A binder for the rubrerythrin diiron-binding domain-containing protein of an unclassified Zixibacteria organism faces a chemical puzzle. The target's helices mix greasy side chains with charged ones, so each binder position must suit its neighbors in both size and polarity. Nothing here is measured in a laboratory: all structures and outcomes are computed.

Target sequence: MQIEKMTIEDILGVAVVTEIQGHRFYQNLSEKISNPVVKKRIEGLASDEARHQVMMEDLYRKIVGKEPQSLPQKGVPDIIKAIASLRVNDRTQVLGVLEMAIEAETTSAKFYQRGASIATDNKIRLIFEELEREEDGHFNYLVSERAALSGDLYWFSISDSAMMEE

Starting design, a 74-residue minibinder with two helices: MDKKIREIAQILLAILKDEKEPFAKRIARLIRRFRRRRDRDDDERDARSPLRAGLDLFEFFFWQSFVRALLFLQ

A model of the two together, with the target as the first chain:
Amino acid sequence: MQIEKMTIEDILGVAVVTEIQGHRFYQNLSEKISNPVVKKRIEGLASDEARHQVMMEDLYRKIVGKEPQSLPQKGVPDIIKAIASLRVNDRTQVLGVLEMAIEAETTSAKFYQRGASIATDNKIRLIFEELEREEDGHFNYLVSERAALSGDLYWFSISDSAMMEE
Amino acid sequence: MDKKIREIAQILLAILKDEKEPFAKRIARLIRRFRRRRDRDDDERDARSPLRAGLDLFEFFFWQSFVRALLFLQ
């Protein structure tokens, strides 16, 4: 993270790449989920990232004055490698992935809350306040999805026990 | 616009210094909790450690937070 050494072009370029990676991540994740309710919700997150990519590309053009072309790789972690180490493909339970997403939303809410408290520009403070409210909504949504998925796993366990009693 | 983008970046960077390690440790615990025992041995030898994965995920979510702030600035 060497953001203070980056030009505005570099910063906006990393932002665009981040949305491309986010879109690809959620799209690939949704393809591995069999629960139709959870799958549809993860597909919604992928759609959000795709929309954010377009909006960030528009911002890049507006501020930099050219198309985002050779986008930087510096300062952008390889999320595909990070996810591979989580074993999402075959061996990490979807419940574990949801727990990590909930942790990320909690951390993002802390980012925005503290950002609002230290921002000196009034517009920037209001932006952070709105983003915190959005994260609270995302948190509640993810907790609801975790509860639904846990209910599916619990029902499976109960069915196994009932078969044993029979 | 450039000034506001830089202020947003500076605010988030300051927060990153405080939150990176605690987040990465929480993620590492989750990875260890949800891995199968046999797979953990293979992963530790040839793959990115749980802590490194947590650090990389933190940087990704940092940039996601920054992007969202920039989208509202418009």

Each mutant is made from the running best and compared with it. Replaced residues always belong to the binder, and the partners they touch belong to the target.

Problem: Phe72, near the end of helix 2, rests against the target's Ile127, Glu130, Leu131 and Glu134. What does F72R do?

Solution: The mutant is a better predicted binder and becomes the running best. Arg72 still touches Ile127 and Leu131 and forms salt bridges with both glutamates. Its long stem and charged tip probably suit this mixed patch better than a ring does.

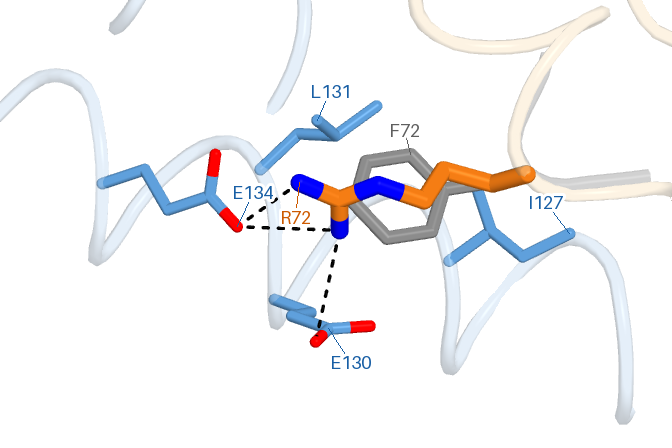
F72R beside the target's Ile127, Glu130, Leu131 and Glu134, with the old side chain gray, the new one orange and target residues blue. Dashes in these pictures mark polar contacts in a single prediction; the description keeps to bonds found in a majority of the models.

Problem: In helix 1, Lys4 pairs with Asp121 and Ile15 lies against Phe111, Arg114 and Ile118. In helix 2, Glu59 touches Pro77. How do K4F, I15L and E59Y fare together?

Solution: They are predicted to destabilize the complex greatly, and no reliable pose emerges. A lost salt bridge or altered packing could be responsible, but the replacements cannot be separated.

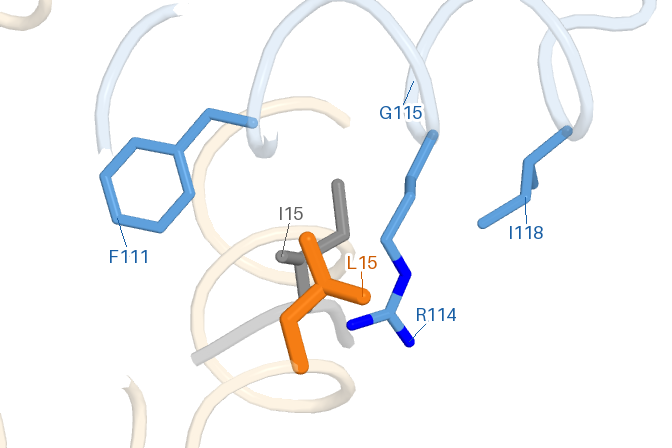
I15L, overlaid on the earlier pose, near the target's Phe111, Arg114 and Ile118.

Problem: Leu12 touches Phe128, Phe23 touches Glu103 and Thr107, loop residue Asp39 pairs with Arg87, and Leu71 meets His52, Met55 and Met56. What follows from L12F, F23Y, D39G and L71R?

Solution: Predicted binding is about the same, so the running best stays. Phe12 adds Tyr112, and Arg71 gains a salt bridge to Glu19 and a hydrogen bond to His52 but leaves Met56. Tyr23 loses Glu103, and Gly39 loses Arg87. Gains and losses may cancel.

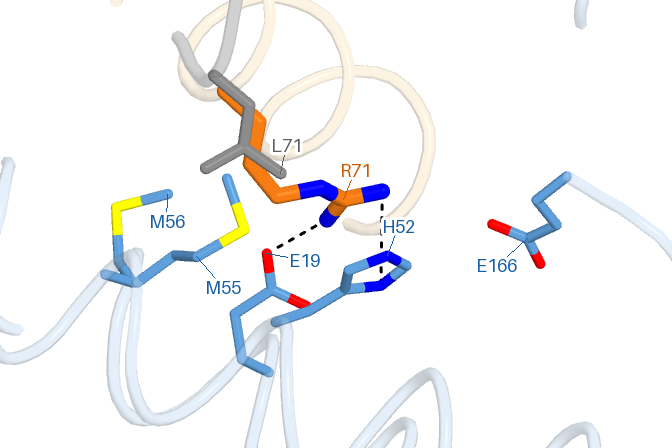
L71R with the target's Glu19, His52, Met55 and Met56.

Problem: Ser65, in helix 2, hydrogen-bonds to Ser108 and sits against Phe111 and Tyr112. Does S65A make a difference?

Solution: Hardly any is predicted, and it is not kept. Ala65 retains the aromatic contacts and a backbone hydrogen bond to Tyr112, which suggests the hydroxyl is dispensable.

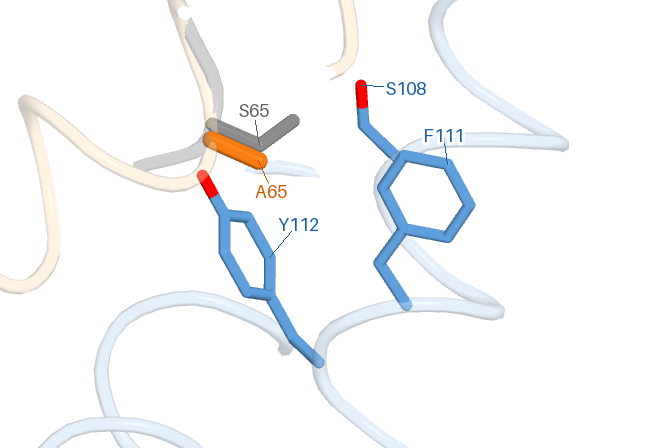
S65A among the target's Ser108, Phe111 and Tyr112.

Problem: Late in helix 1, Leu30 touches Glu99 and Met100, while Phe34 touches Thr92, Gln93 and Gly96. Arg48, in helix 2, meets Lys81. What about L30F, F34L and R48K?

Solution: This mutant is a poorer predicted binder and is dropped. Phe30 keeps the same partners, Leu34 loses Thr92, and Lys48 shifts to Ala82. These small changes single out no cause.

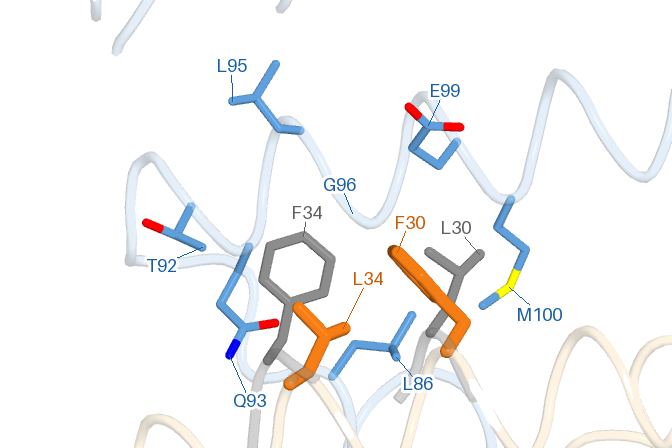
L30F and F34L near the target's Thr92, Gln93, Gly96, Glu99 and Met100.

Problem: Phe62, midway along helix 2, contacts Ile3 and Phe111. What is the effect of F62V?

Solution: Predicted stability barely moves, and Phe62 stays. Valine loses Ile3 but holds Phe111, so a smaller hydrophobe seems sufficient.

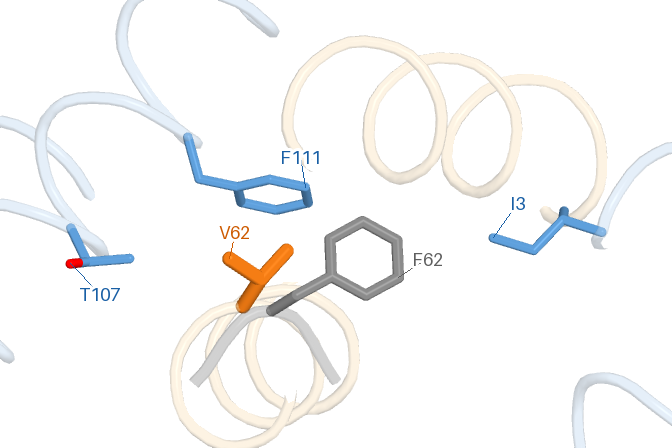
F62V with the target's Ile3, Thr107 and Phe111.

Problem: Ile15 sits against Phe111, Arg114 and Ile118, while in the loop Arg38 pairs with Asp90 and Asp39 with Arg87. What do I15P, R38E and D39L do?

Solution: The result is a far poorer predicted binder with no trustworthy pose. Proline may disrupt helix 1, and neither loop replacement can form the original salt bridge, so blame cannot be assigned.

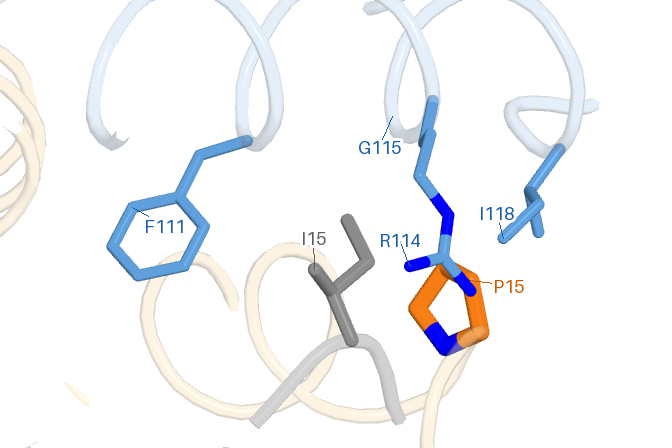
I15P, overlaid on the earlier pose, beside the target's Phe111, Arg114 and Ile118.

Problem: Ile11, in helix 1, nestles among Gly115, Ile118, Ala119 and Phe128. How does I11L fare?

Solution: It is predicted to destabilize the complex severely, leaving no dependable pose. Leucine has the same atoms as isoleucine but branches farther out, so this pocket probably selects for shape.

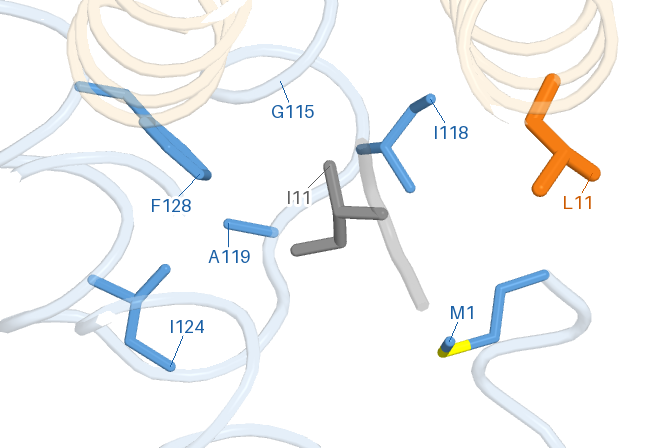
I11L, overlaid on the earlier pose, among the target's Gly115, Ile118, Ala119 and Phe128.

Problem: Asp2 grazes Ile8 and Ile63, Leu12 touches Phe128, Ala53 touches Ala82, and Trp63 spans Ile3, Met6, Val14 and Thr18. What comes of D2E, L12F, A53M and W63L?

Solution: Together they are predicted to stabilize the complex, and all four carry forward. Glu2 settles on Ile8, Phe12 reaches Phe111, Tyr112 and Phe128, Met53 only brushes Ala82 and Ser85, and Leu63 keeps just Thr18. Aromatic packing may help, although L12F also appeared in a neutral mutant and is never tried alone.

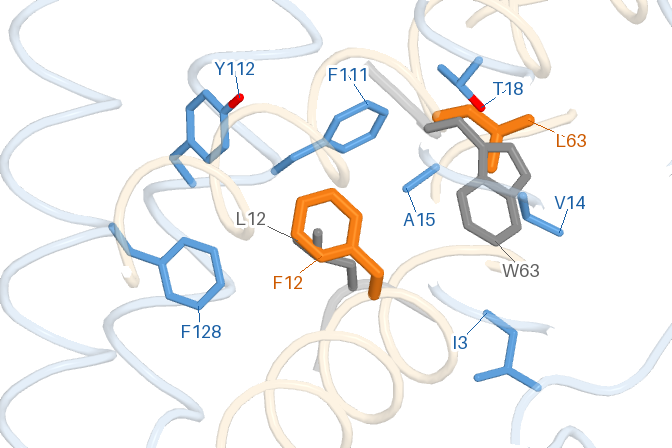
W63L and L12F with the target's Ile3, Val14, Thr18, Phe111, Tyr112 and Phe128.

Problem: Pro22, in helix 1, has no lasting contact with the target. What does P22D do?

Solution: It gives a poorer predicted binder and is discarded. Asp22 scarcely reaches Lys110, and the contacts do not explain the loss. Proline may help shape the binder's backbone.

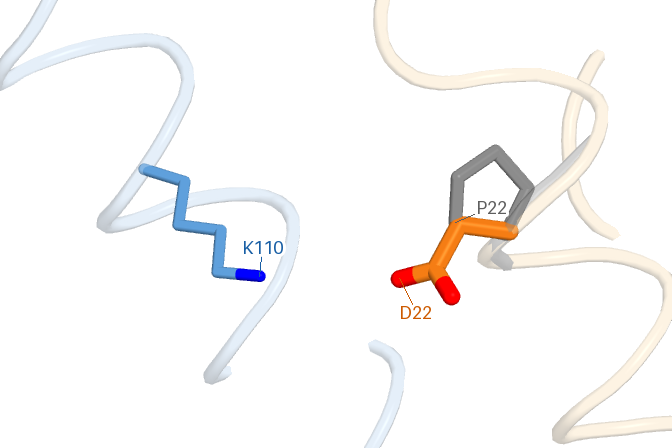
P22D near the target's Lys110.

Problem: Arg6 hydrogen-bonds to the backbone of Met6, Arg26 pairs with Glu103 near Lys110, Asp46 has no regular partner, and Ser65 lies against Ser108, Phe111 and Tyr112. How do R6W, R26K, D46L and S65L fare?

Solution: A much poorer predicted binder results, without a credible pose. Leucine might crowd a site where serine and alanine fit, but any of the four could contribute.

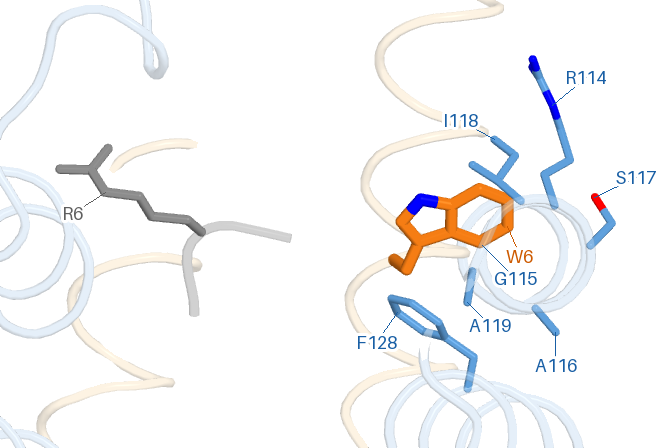
R6W, overlaid on the earlier pose, with the target's Arg114, Ile118, Ala119 and Phe128.

Problem: Arg26, in helix 1, forms a salt bridge with Glu103 but also lies close to positively charged Lys110. What happens with R26W alone?

Solution: The replacement is predicted to destabilize the complex and is rejected. Trp26 lies against Glu99 and Glu103 without balancing their charge. The salt bridge probably outweighs any repulsion from Lys110.

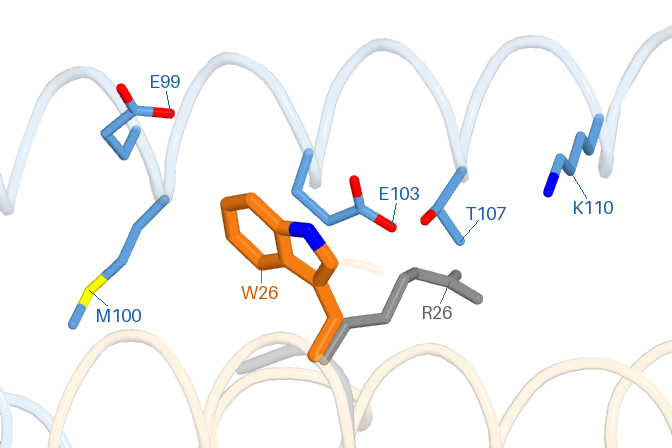
R26W with the target's Glu99, Glu103 and Lys110.

Problem: Phe34 touches Thr92, Leu95 and Gly96, Pro50 has no steady partner, and Gln64 rests on Thr18, hydrogen-bonding to its backbone. What do F34R, P50Q and Q64K bring?

Solution: This mutant is a better predicted binder and takes over as the running best. Arg34 pairs with Glu99, Lys64 pairs with Glu49 and hydrogen-bonds to Tyr26, and Gln50 grazes Met100. The new salt bridges are a plausible cause, though neither is isolated.

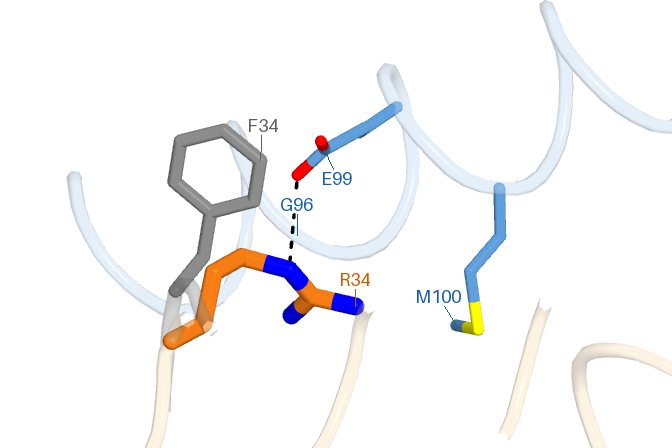
F34R, with the old binder overlaid on the new pose, near the target's Gly96, Glu99 and Met100.

Problem: Leu71, late in helix 2, lies against His52, Met55 and Met56. What does L71R do by itself?

Solution: It is predicted to destabilize the complex sharply, even though Arg71 keeps those partners and pairs with Glu19. Burying charge beside methionines may be costly. The earlier mutant containing L71R was neutral, however, so any cost seems to depend on the surrounding sequence.

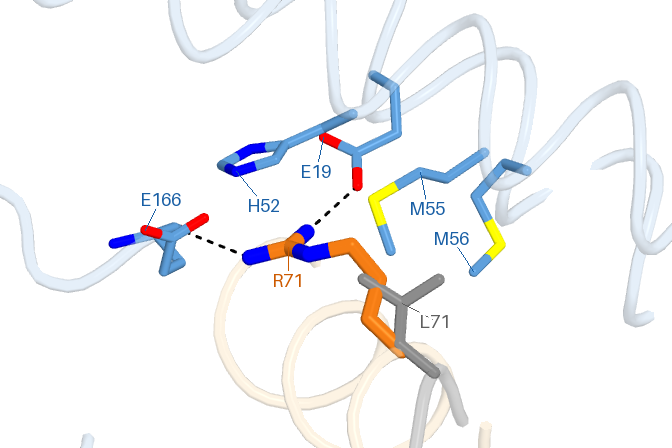
L71R beside the target's Glu19, His52, Met55 and Met56.

Problem: Phe23 contacts Glu103, Ala104 and Thr107. In helix 2, Asp56 touches Pro77, and Leu57 touches Phe25, Met100 and Ala101. What about F23Y, D56Q and L57F?

Solution: The combination is a far poorer predicted binder. Tyr23 shifts to Thr107 and Phe111, Gln56 adds a hydrogen bond to the backbone of Asp78, and Phe57 trades Ala101 for Ile79 and Val97. Either ring could be disturbing the fit.

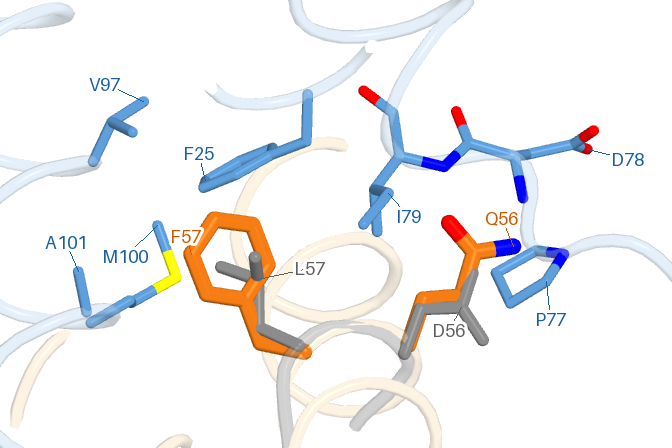
L57F and D56Q with the target's Phe25, Pro77, Asp78, Ile79, Val97 and Met100.

Problem: Phe23, in helix 1, lies across Glu103, Ala104 and Thr107. What does F23Y do alone?

Solution: Predicted stability falls steeply, and Phe23 stays. Tyr23 loses Thr107, perhaps because its hydroxyl displaces the ring. This could account for the previous result, although an earlier design tolerated F23Y alongside other replacements.

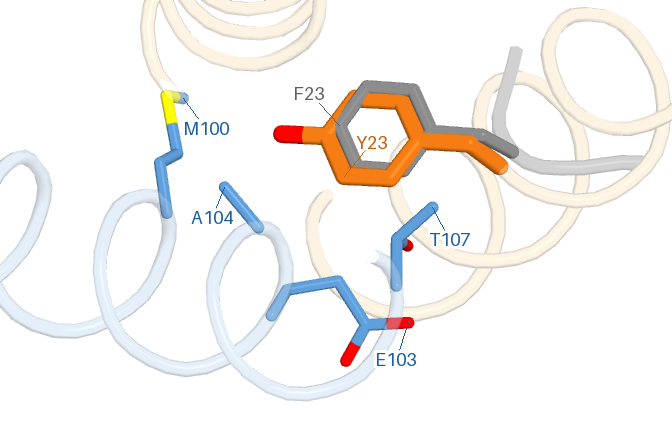
F23Y with the target's Glu103, Ala104 and Thr107.

Problem: Asp18, in helix 1, forms a salt bridge with Arg114. What is the effect of D18E?

Solution: Predicted binding is essentially unchanged, and Asp18 remains. Glu18 makes the same bridge, so either length of acid appears to serve.

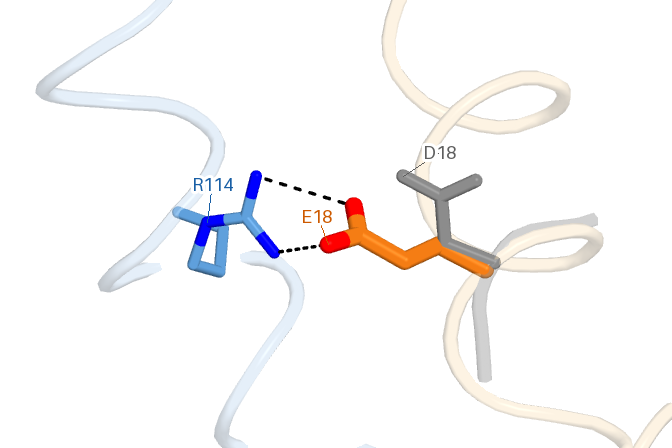
D18E beside the target's Arg114.

Problem: Leu16 has no consistent partner, Asp56 touches Pro77, and Val67 meets Ala15, Thr18, Glu19 and Met56. How do L16K, D56Q and V67T fare?

Solution: The mutant is level with the running best in predicted binding and is not adopted. Lys16 remains free, and Gln56 keeps Pro77. Thr67, shaped much like valine, preserves most of the packing and hydrogen-bonds to Glu19, which may offset its polarity.

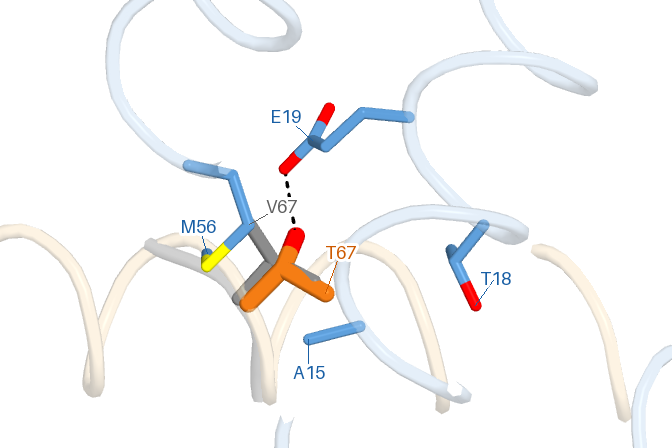
V67T among the target's Ala15, Thr18, Glu19 and Met56.

Problem: Asp56, in helix 2, rests on Pro77. What does D56Q do alone?

Solution: It leaves predicted stability about where it was and is not kept. Gln56 also touches Pro77, so charge seems unimportant here. This points to F23Y or L57F as the cause of the loss when all three were combined.

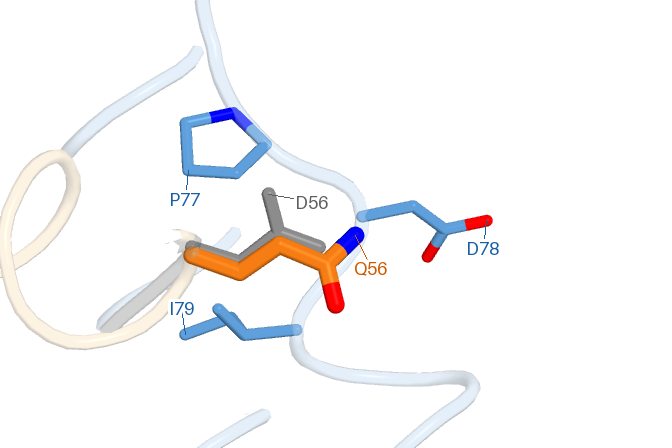
D56Q near the target's Pro77, Asp78 and Ile79.

The best design overall carries D2E, L12F, F34R, P50Q, A53M, W63L, Q64K and F72R. It is a far better predicted binder than the start, and its interface is modelled with confidence.

Final design: MEKKIREIAQIFLAILKDEKEPFAKRIARLIRRRRRRRDRDDDERDARSQLRMGLDLFEFFFLKSFVRALLRLQ

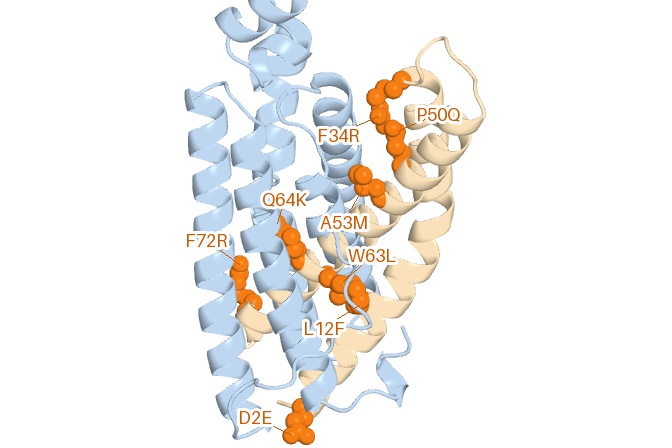
The final complex, with the target pale blue, the binder pale orange and side chains that differ from the start as orange spheres.

For this target, the predictions favor closely fitted hydrophobic side chains supported by positive charges facing its glutamates. On the binder, they favor isoleucine at 11 against Ile118, Ala119 and Phe128, phenylalanine at 23 over Ala104 and Thr107, and leucine at 71 against Met55 and Met56. Arg72 suits Glu130 and Glu134, and Arg26 suits Glu103. Arg34 facing Glu99 and Lys64 facing Glu49 are supported only as part of a group.

Binder positions 18, 56, 62 and 65 are more forgiving, accepting respectively either acid, aspartate or glutamine, a smaller hydrophobe, and serine or alanine. The predictions argue against leucine at 11, aspartate in place of Pro22, tryptophan at 26 and, in the final sequence, tyrosine at 23 or arginine at 71. An added salt bridge is most promising where the side chain it replaces is a poor match for its neighbors.